Client: The target is Fe2+ transport system protein A from Bacillota. The site is a stretch of strands with adjoining loops and a helical patch, and the binder is an antibody Fv.

Target: MSLFRAEPGNVRQVKNVSGSEKVKKFLFTLGCSEGEEITLVSVLAGNYIISLKDCRYAIDKNMAKAIELV

Starting antibody: VH: EVQLVQSGAEVKKPGESLKISCKGSGYSASDLIVGWVRQMPGKGLEWMGMISLYTSVTRYSPSFQGQVTISADKSITTAYLQWSSLKASDTAMYYCARDDITPKYFGMDPWGQGTLVTVSS VL: DIVMTQTPLSSPVTLGQPASISCRSSQSLQHPGYGNVLSWLQQRPGQPPRLLIYKASNRASGVPDRFSGSGAGTDFTLKISRVEAEDVGVYYCMQMRMYPDTFGGGTKVEIK

A model of the two together, with the target as the first chain:
């Protein structure tokens, strides 16, 4: 299940990241890699608001679909 | 056009419960994250926590975790701040603000007018 | 928590003269791909706070161009090029990079 379809508020774990090399590199730069804890907080105007180690990020729909959860 | 309208001032006694509200006007509930901010008399601003009206996810400042409850009713685009048992030290102005954390903006705007809560014996 | 430290605590200013307010964060506010997640708020006497500057240097809608923000990382500045009577109030920096959101202690701008 990807983050795009995840139930908000639950602490999940990143299984892997798919998509283009550009998407993978960007998400890795945020610390979004295998084993990391991630939470979907909200969706605002097509932006997926996530929390990684208490840091908040806003990612688009394609990036949210690229994050596969355990 | 878009506004946050808060419930009126409250005068309470220690030990009483209270629930104050913040209604979004001109917003869809799917587009509103509400942050709550305390300002004690003559003091600065303190972030208490937030709620997403779309997802119902809450986050609390550690200083306020377990001290208040933040909730929402998305059917009327309203967020709430609630105490089960007020203390005199809860006397303050309480603001709500829209927490816009999209990549373009990342700001708190607009702010509600504030709700003055006075707790005295 | 990211600690936000403002200086000065009070800034008495002659009308028409500049004012400068400093904000320092205990951690970098640089957000990958989004810039520095630092806001400046104005609170006029008896009023709620109002957003002035977002993302360190962008003026919010309706904010006069005499207000400008600058800085990056951990050091930020709000400048008022020519202080007017309506600029009296308390100014706060705040960060939205990391939960919980935190505010600076405030700087009171007043006319001397």
């Amino acid at each position: 299940m990807s983050l795009f379809r995840a139930e908000p508020g639950n602490v999940r774990q990143v299984k892997n990241v798919s998509g283009s090399e550009k998407v993978k590199k960007f998400l890795f730069t945020l610390g979004c890699s295998e084993g990391e804890e991630i939470t979907l907080v909200s969706v605002l105007a097509g932006n997926y608001i996530i929390s990684l180690k208490d840091c908040r990020y806003a990612i688009d729909k394609n990036m949210a679909k690229a994050i596969e959860l355990v | 056009e878009v506004q946050l309208v808060q419930s009126g001032a409250e005068v309470k006694k220690p030990g009483e419960s209270l629930k104050i509200s913040c209604k979004g006007s001109g917003y869809s509930a799917s587009d509103l994250i509400v942050g709550w901010v305390r300002q004690m008399p003559g003091k600065g601003l303190e972030w208490m926590g937030m709620i997403s009206l779309y997802t119902s996810v809450t986050r609390y400042s550690p200083s306020f975790q377990g001290q208040v409850t933040i909730s929402a009713d998305k059917s009327i685009t309203t967020a709430y701040l609630q105490w089960s048992s007020l203390k005199a030290s809860d006397t303050a102005m309480y603001y709500c603000a829209r927490d816009d954390i999209t990549p373009k903006y990342f700001g708190m705007d607009p702010w509600g007018q504030g709700t003055l809560v006075t707790v005295s014996s | 928590d990211i600690v936000m430290t403002q200086t000065p605590l009070s800034s008495p200013v002659t009308l028409g003269q500049p004012a400068s307010i400093s904000c320092r964060s205990s951690q970098s506010l640089q957000h990958p791909g989004y810039g520095n997640v630092l806001s400046w708020l104005q609170q006029r006497p008896g009023q709620p706070p109002r957003l002035l500057i977002y993302k360190a240097s962008n003026r919010a809608s309706g904010v006069p161009d005499r207000f400008s923000g600058s800085g990056a990382g951990t050091d930020f500045t709000l400048k008022i090029s020519r202080v007017e009577a309506e600029d009296v109030g308390v100014y706060y920096c705040m960060q939205m990079r990391m939960y919980p959101d935190t505010f600076g202690g405030g700087t009171k701008v007043e006319i001397k």

How should I read the results?

Consultant: The structures and every gain or loss in binding are computed, with no measurement to confirm them. HC and LC mark the antibody's heavy and light chains, each numbered sequentially. Each mutant is made from, and compared with, the best design so far, called the template.

Client: HC D99 and LC D101, in the two CDR3 loops, both form salt bridges with target R56. What do HC D99S and LC D101N do?

Consultant: Predicted affinity decreases sharply, and the mutant cannot be placed reliably on the target. Both replacements are polar but neutral, so the likely cost is leaving the arginine without its negative partners.

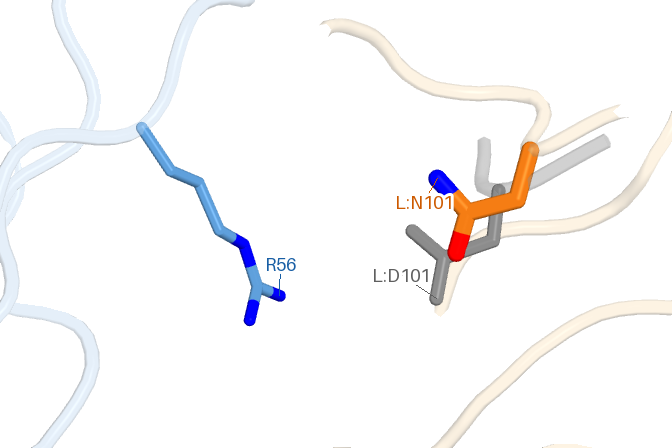
LC D101N beside target R56, with the old side chain gray, the new one orange and the target blue. In every panel, a dashed line is a polar contact in that particular model; the discussion ignores those that don't recur across predictions.

Client: HC S52 in CDR2 hydrogen-bonds to target S42, and HC P103 in CDR3 rests against target N47 and A58. What about HC S52D with HC P103R?

Consultant: This mutant is predicted to bind far worse, with no dependable arrangement of the complex. A charge may fit poorly in the serine's place, but the pair alone cannot show which mutation is responsible.

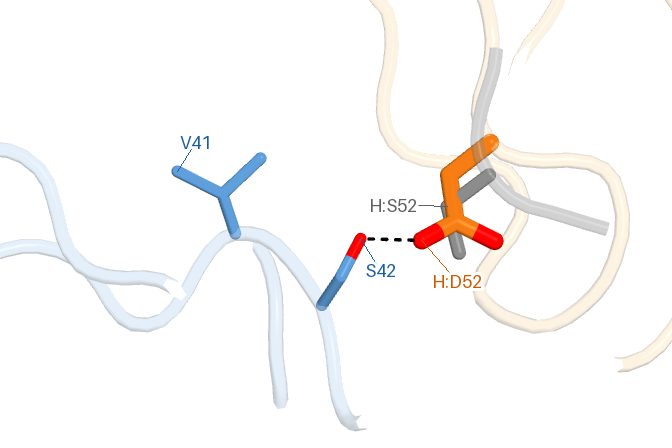
HC S52D near target V41 and S42.

Client: LC P32 in CDR1 touches target L30 on the helical patch. How does LC P32L fare?

Consultant: Predicted affinity is essentially unchanged, so the starting design remains the template. Leucine reaches target T29 as well as L30, but the extra contact apparently adds little.

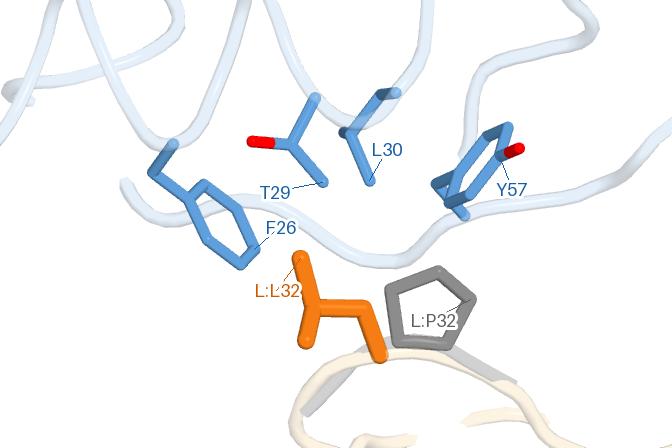
LC P32L with target F26, T29, L30 and Y57.

Client: What if HC S52H alone replaces the serine that bonds to target S42?

Consultant: Predicted affinity is much lower, and no trustworthy binding geometry emerges. The position probably needs a small hydrogen-bonding side chain, which would fit the aspartate result too.

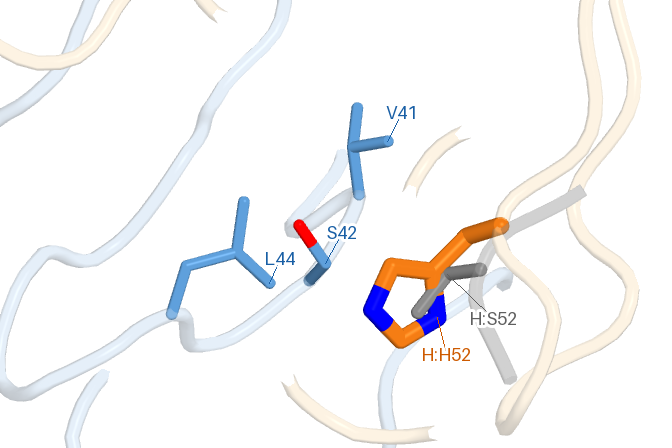
HC S52H near target V41, S42 and L44.

Client: In CDR1, HC S30 grazes target V43 and L44, while HC D31 grazes target L44 and A45. What comes of HC S30F with HC D31I?

Consultant: The mutant is predicted to bind worse. Its placement is too uncertain for contacts to explain why, but adding hydrophobic side chains near hydrophobic target residues is evidently not enough.

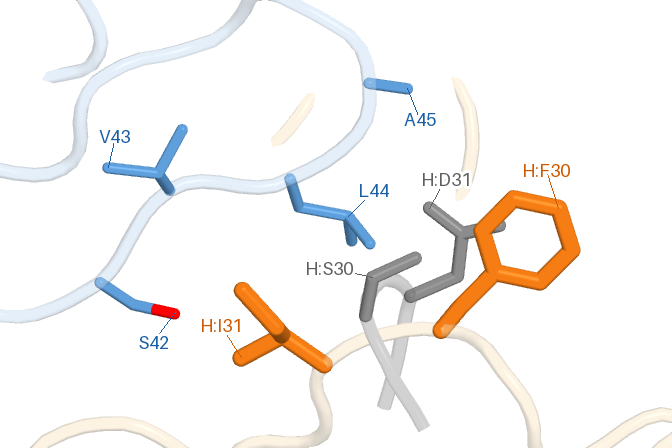
HC S30F and HC D31I alongside target S42, V43, L44 and A45.

Client: Returning to the two aspartates paired with target R56, what about HC D99M with LC D101Y?

Consultant: There is a large decrease in predicted affinity, and the complex is poorly defined. Small and bulky neutral pairs both lose, which points to the missing negative charge, although neither aspartate is tested alone.

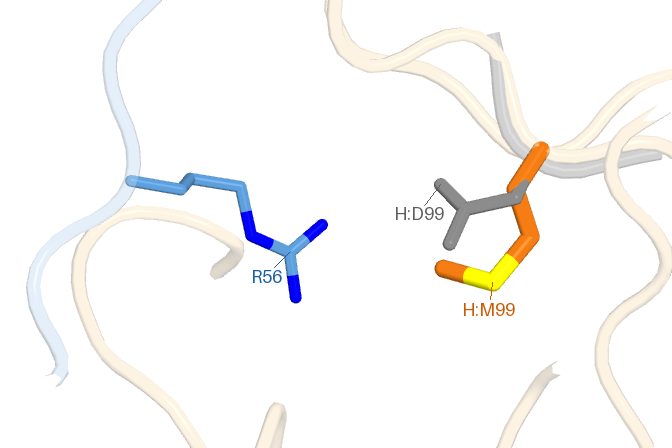
HC D99M near target R56, with the mutant overlaid on the template's pose.

Client: HC P103 lies against target N47 and A58, whereas nearby HC Y105 has no lasting target contact. What happens with HC P103R and HC Y105R?

Consultant: Predicted affinity increases, and this mutant becomes the template. Neither arginine holds a steady contact, but other residues shift. HC K104 now meets target A58, LC M96 packs against target R56, and HC I33 trades target S42 for I49. HC Y54 loses target V43, and LC Y34 stops packing against target A58.

The benefit may come from a reshaped loop, and neither mutation can take sole credit. It also makes HC S52D the likelier cause of the earlier paired loss.

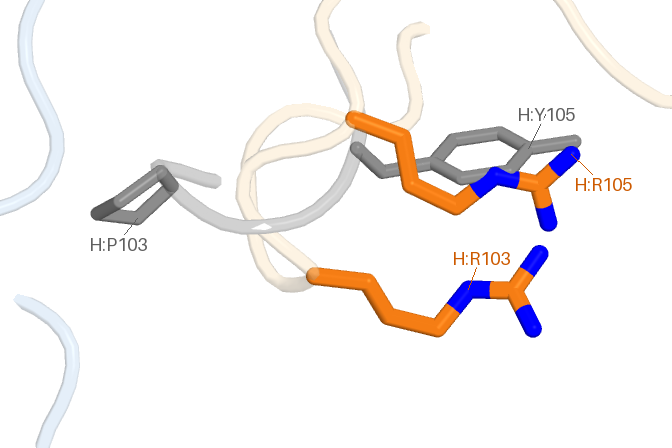
HC P103R and HC Y105R, with the previous binder overlaid on the new pose.

Client: HC L53 in CDR2 makes no consistent contact with the target. What does HC L53V do?

Consultant: It is predicted to bind better and is carried into the template. Valine makes no consistent contact either, so the interface offers no direct explanation. The smaller, beta-branched side chain might help settle the loop.

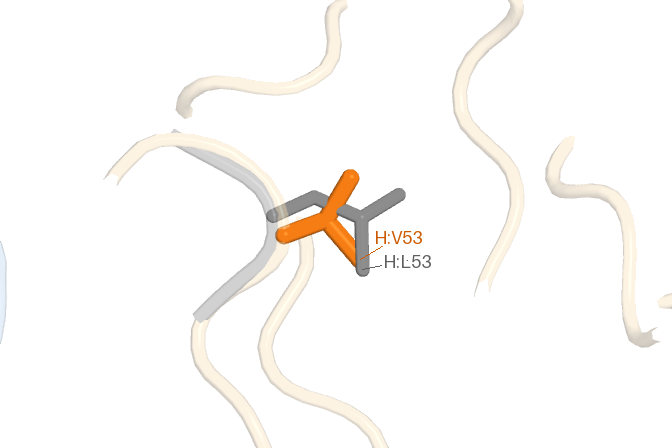
HC L53V, with no target residue close enough to draw.

Client: HC K104 touches target A58. LC Y99 in CDR3 packs against target D54 and R56, with a backbone hydrogen bond to the former and another hydrogen bond to the latter. How about HC K104H with LC Y99E?

Consultant: Predicted affinity is far lower. Yet histidine keeps target A58 and bonds to target N47, while glutamate keeps the backbone bond and forms a salt bridge with target R56. Its packing against target D54 goes, however, and LC M96 loses both its backbone bond and its packing with target R56. A new charge pair may be poor compensation for the aromatic ring, though the histidine could also contribute.

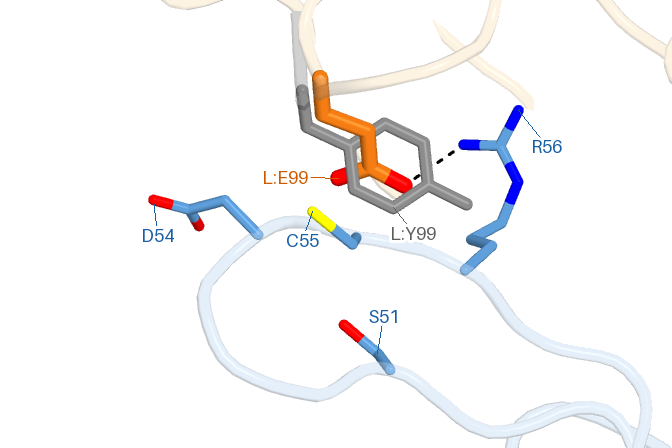
LC Y99E with target S51, D54, C55 and R56.

Client: HC G107 in CDR3 has no stable target contact. What is the effect of HC G107R?

Consultant: Predicted affinity stays about level, and the template is kept. The arginine finds no stable partner on the target, so its bulk and charge seem merely tolerated.

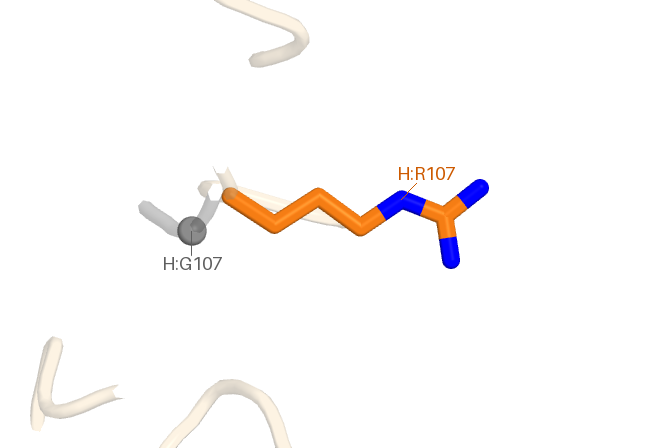
HC G107R, with no target residue in drawing range.

Client: HC R59 in CDR2 hydrogen-bonds to target S51 and lies against target D54, forming a salt bridge. What if HC R59K accompanies LC Y99S, replacing the tyrosine on target D54 and R56?

Consultant: Predicted affinity decreases greatly. Lysine preserves the salt bridge but loses target S51. Serine holds target D54 but loses R56, as does LC M96. Arginine's branched tip and tyrosine's broad ring each span two target residues, and losing either reach could explain the result.

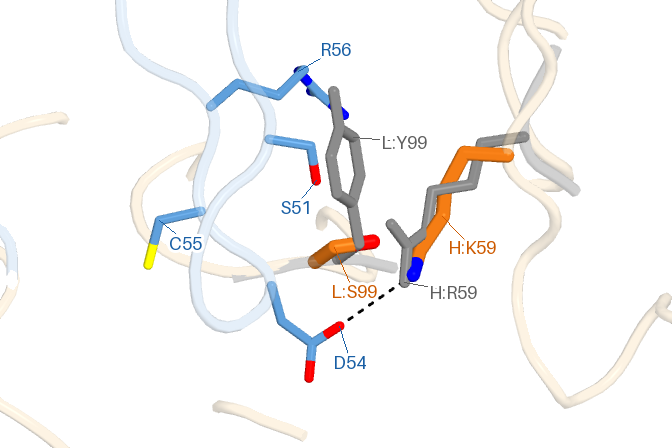
LC Y99S and HC R59K around target S51, D54, C55 and R56.

Client: LC H31 in CDR1 packs against target Y57 and hydrogen-bonds to it. What about LC H31Y together with HC R59S, at the position facing target S51 and D54?

Consultant: That combination is predicted to bind much worse. Serine has no lasting contact, tyrosine touches target Y57 without the hydrogen bond, and HC I33 loses target I49. The missing polar links are a plausible cause, though the two mutations cannot be separated.

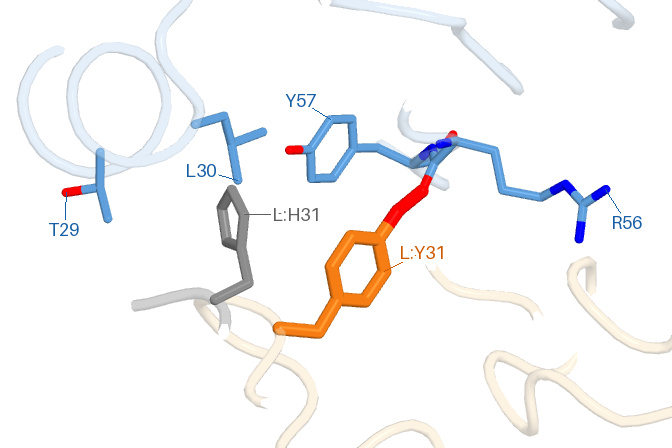
LC H31Y among target T29, L30, R56 and Y57.

Client: HC Y54 in CDR2 has no steady contact in this template. How does HC Y54H do with LC H31Q, which replaces the histidine on target Y57?

Consultant: Predicted affinity is higher, and both mutations join the template. Glutamine still lies against target Y57 but hydrogen-bonds to the backbone of target R56, while HC H54 has no steady partner. A flexible amide may suit that strand's backbone, but its contribution is not isolated.

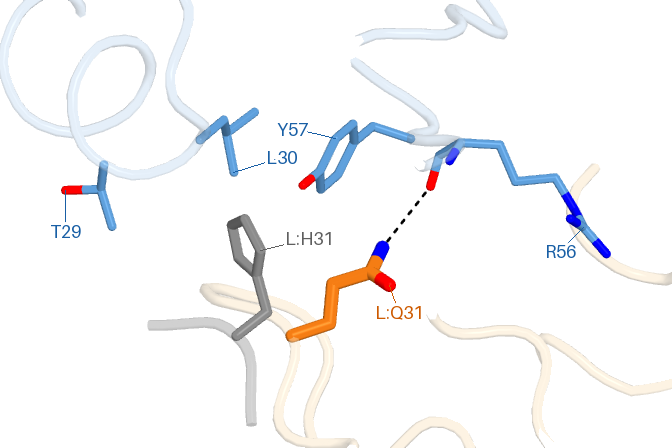
LC H31Q among target T29, L30, R56 and Y57.

Client: HC R59 still links target S51 and D54, and LC P32 now touches target T29 and L30. What follows from HC R59Q with LC P32T?

Consultant: Predicted affinity decreases steeply. Glutamine loses both links, and HC I101 loses target Y57, although threonine adds target F26 and LC Y34 regains packing against target A58. Every mutant replacing HC R59 fares badly, which suggests the arginine matters, though each carries a second mutation.

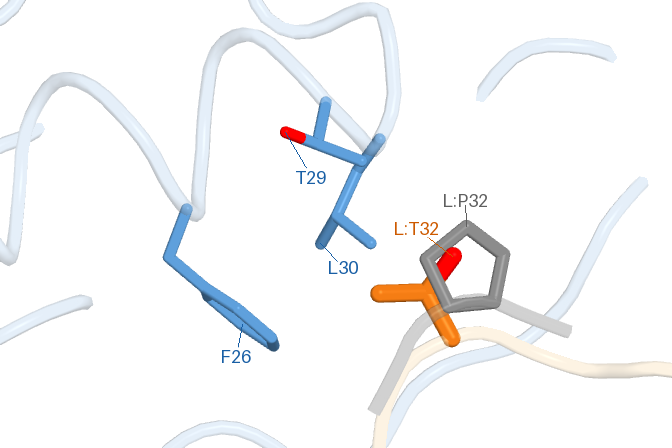
LC P32T beside target F26, T29 and L30.

Client: HC I33 in CDR1 sits against target I49, and LC M98 in CDR3 against target D54 and C55. What about HC I33S with LC M98K?

Consultant: Predicted affinity is lower. Lysine keeps the methionine's contacts, and LC R97 gains a backbone bond to target R56. Serine, however, leaves target I49 and only brushes target S42 and L44, so lost hydrophobic packing is the likelier cause.

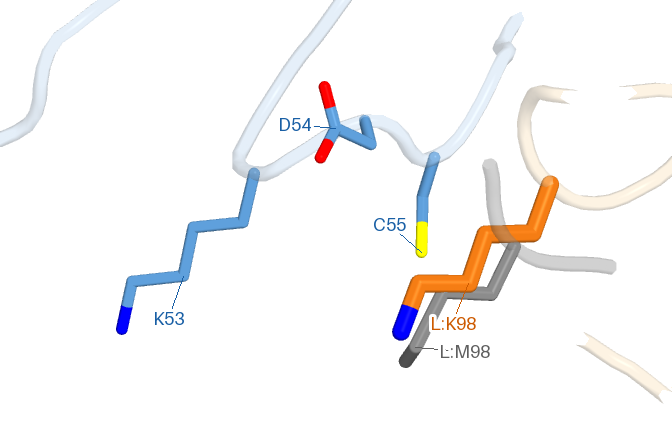
LC M98K near target K53, D54 and C55.

Client: And HC I33A with HC K104F, where the old residues touch target I49 and A58, respectively?

Consultant: This mutant is predicted to bind far worse. Neither replacement keeps a steady contact. HC I101 also loses target Y57 and LC M96 loses its packing with target R56, although LC Y34 picks up packing against target A58. Alanine, like serine, is probably too short, and the rigid phenylalanine may add to the loss.

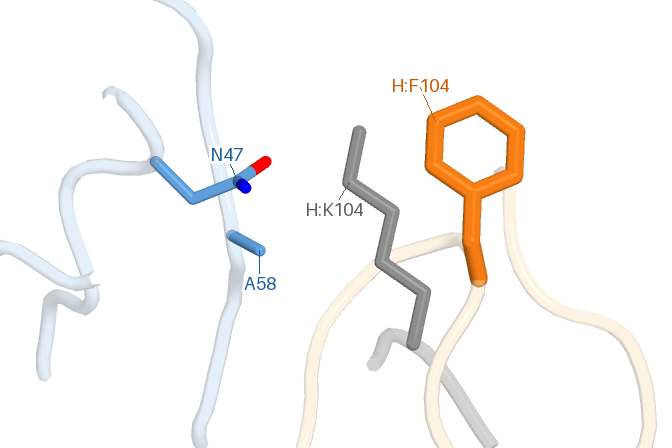
HC K104F near target N47 and A58.

Client: Which design comes out best overall?

Consultant: The template carrying HC L53V, HC Y54H, HC P103R, HC Y105R and LC H31Q. Its predicted affinity is much higher than the starting antibody's, and its interface is modelled with moderate confidence.

Its sequence: VH: EVQLVQSGAEVKKPGESLKISCKGSGYSASDLIVGWVRQMPGKGLEWMGMISVHTSVTRYSPSFQGQVTISADKSITTAYLQWSSLKASDTAMYYCARDDITRKRFGMDPWGQGTLVTVSS VL: DIVMTQTPLSSPVTLGQPASISCRSSQSLQQPGYGNVLSWLQQRPGQPPRLLIYKASNRASGVPDRFSGSGAGTDFTLKISRVEAEDVGVYYCMQMRMYPDTFGGGTKVEIK

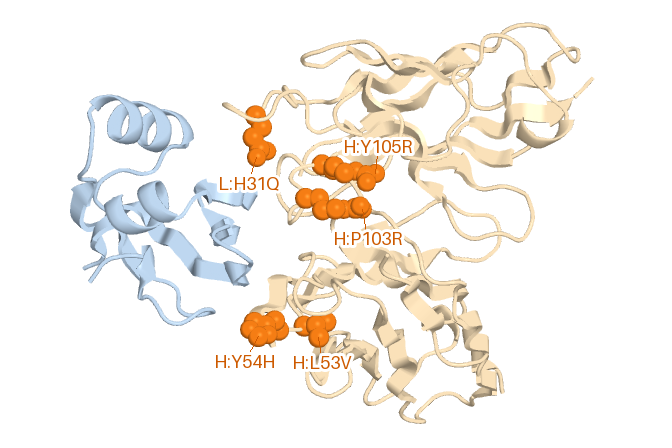
The whole final complex, with the target pale blue, the binder pale orange and side chains that differ from the start as orange spheres.

Client: What does this target want from a binder?

Consultant: The predictions favor acidic side chains at HC 99 and LC 101 around target R56, an arginine at HC 59 spanning target S51 and D54, and a tyrosine at LC 99 covering target D54 and R56. Around that core, they favor a small serine at HC 52, a hydrophobic side chain at HC 33 long enough to reach target I49, lysine at HC 104 beside target A58, and glutamine at LC 31 bonding to the target backbone. Most of these preferences are inferred from paired mutations.

They also favor tuning loop positions with no steady target contact, as with valine at HC 53. They argue against neutralizing the acidic pair, enlarging HC 52, shortening the core side chains or making HC 30 and HC 31 both hydrophobic. An added contact is no assurance of higher predicted affinity, especially when existing ones are lost.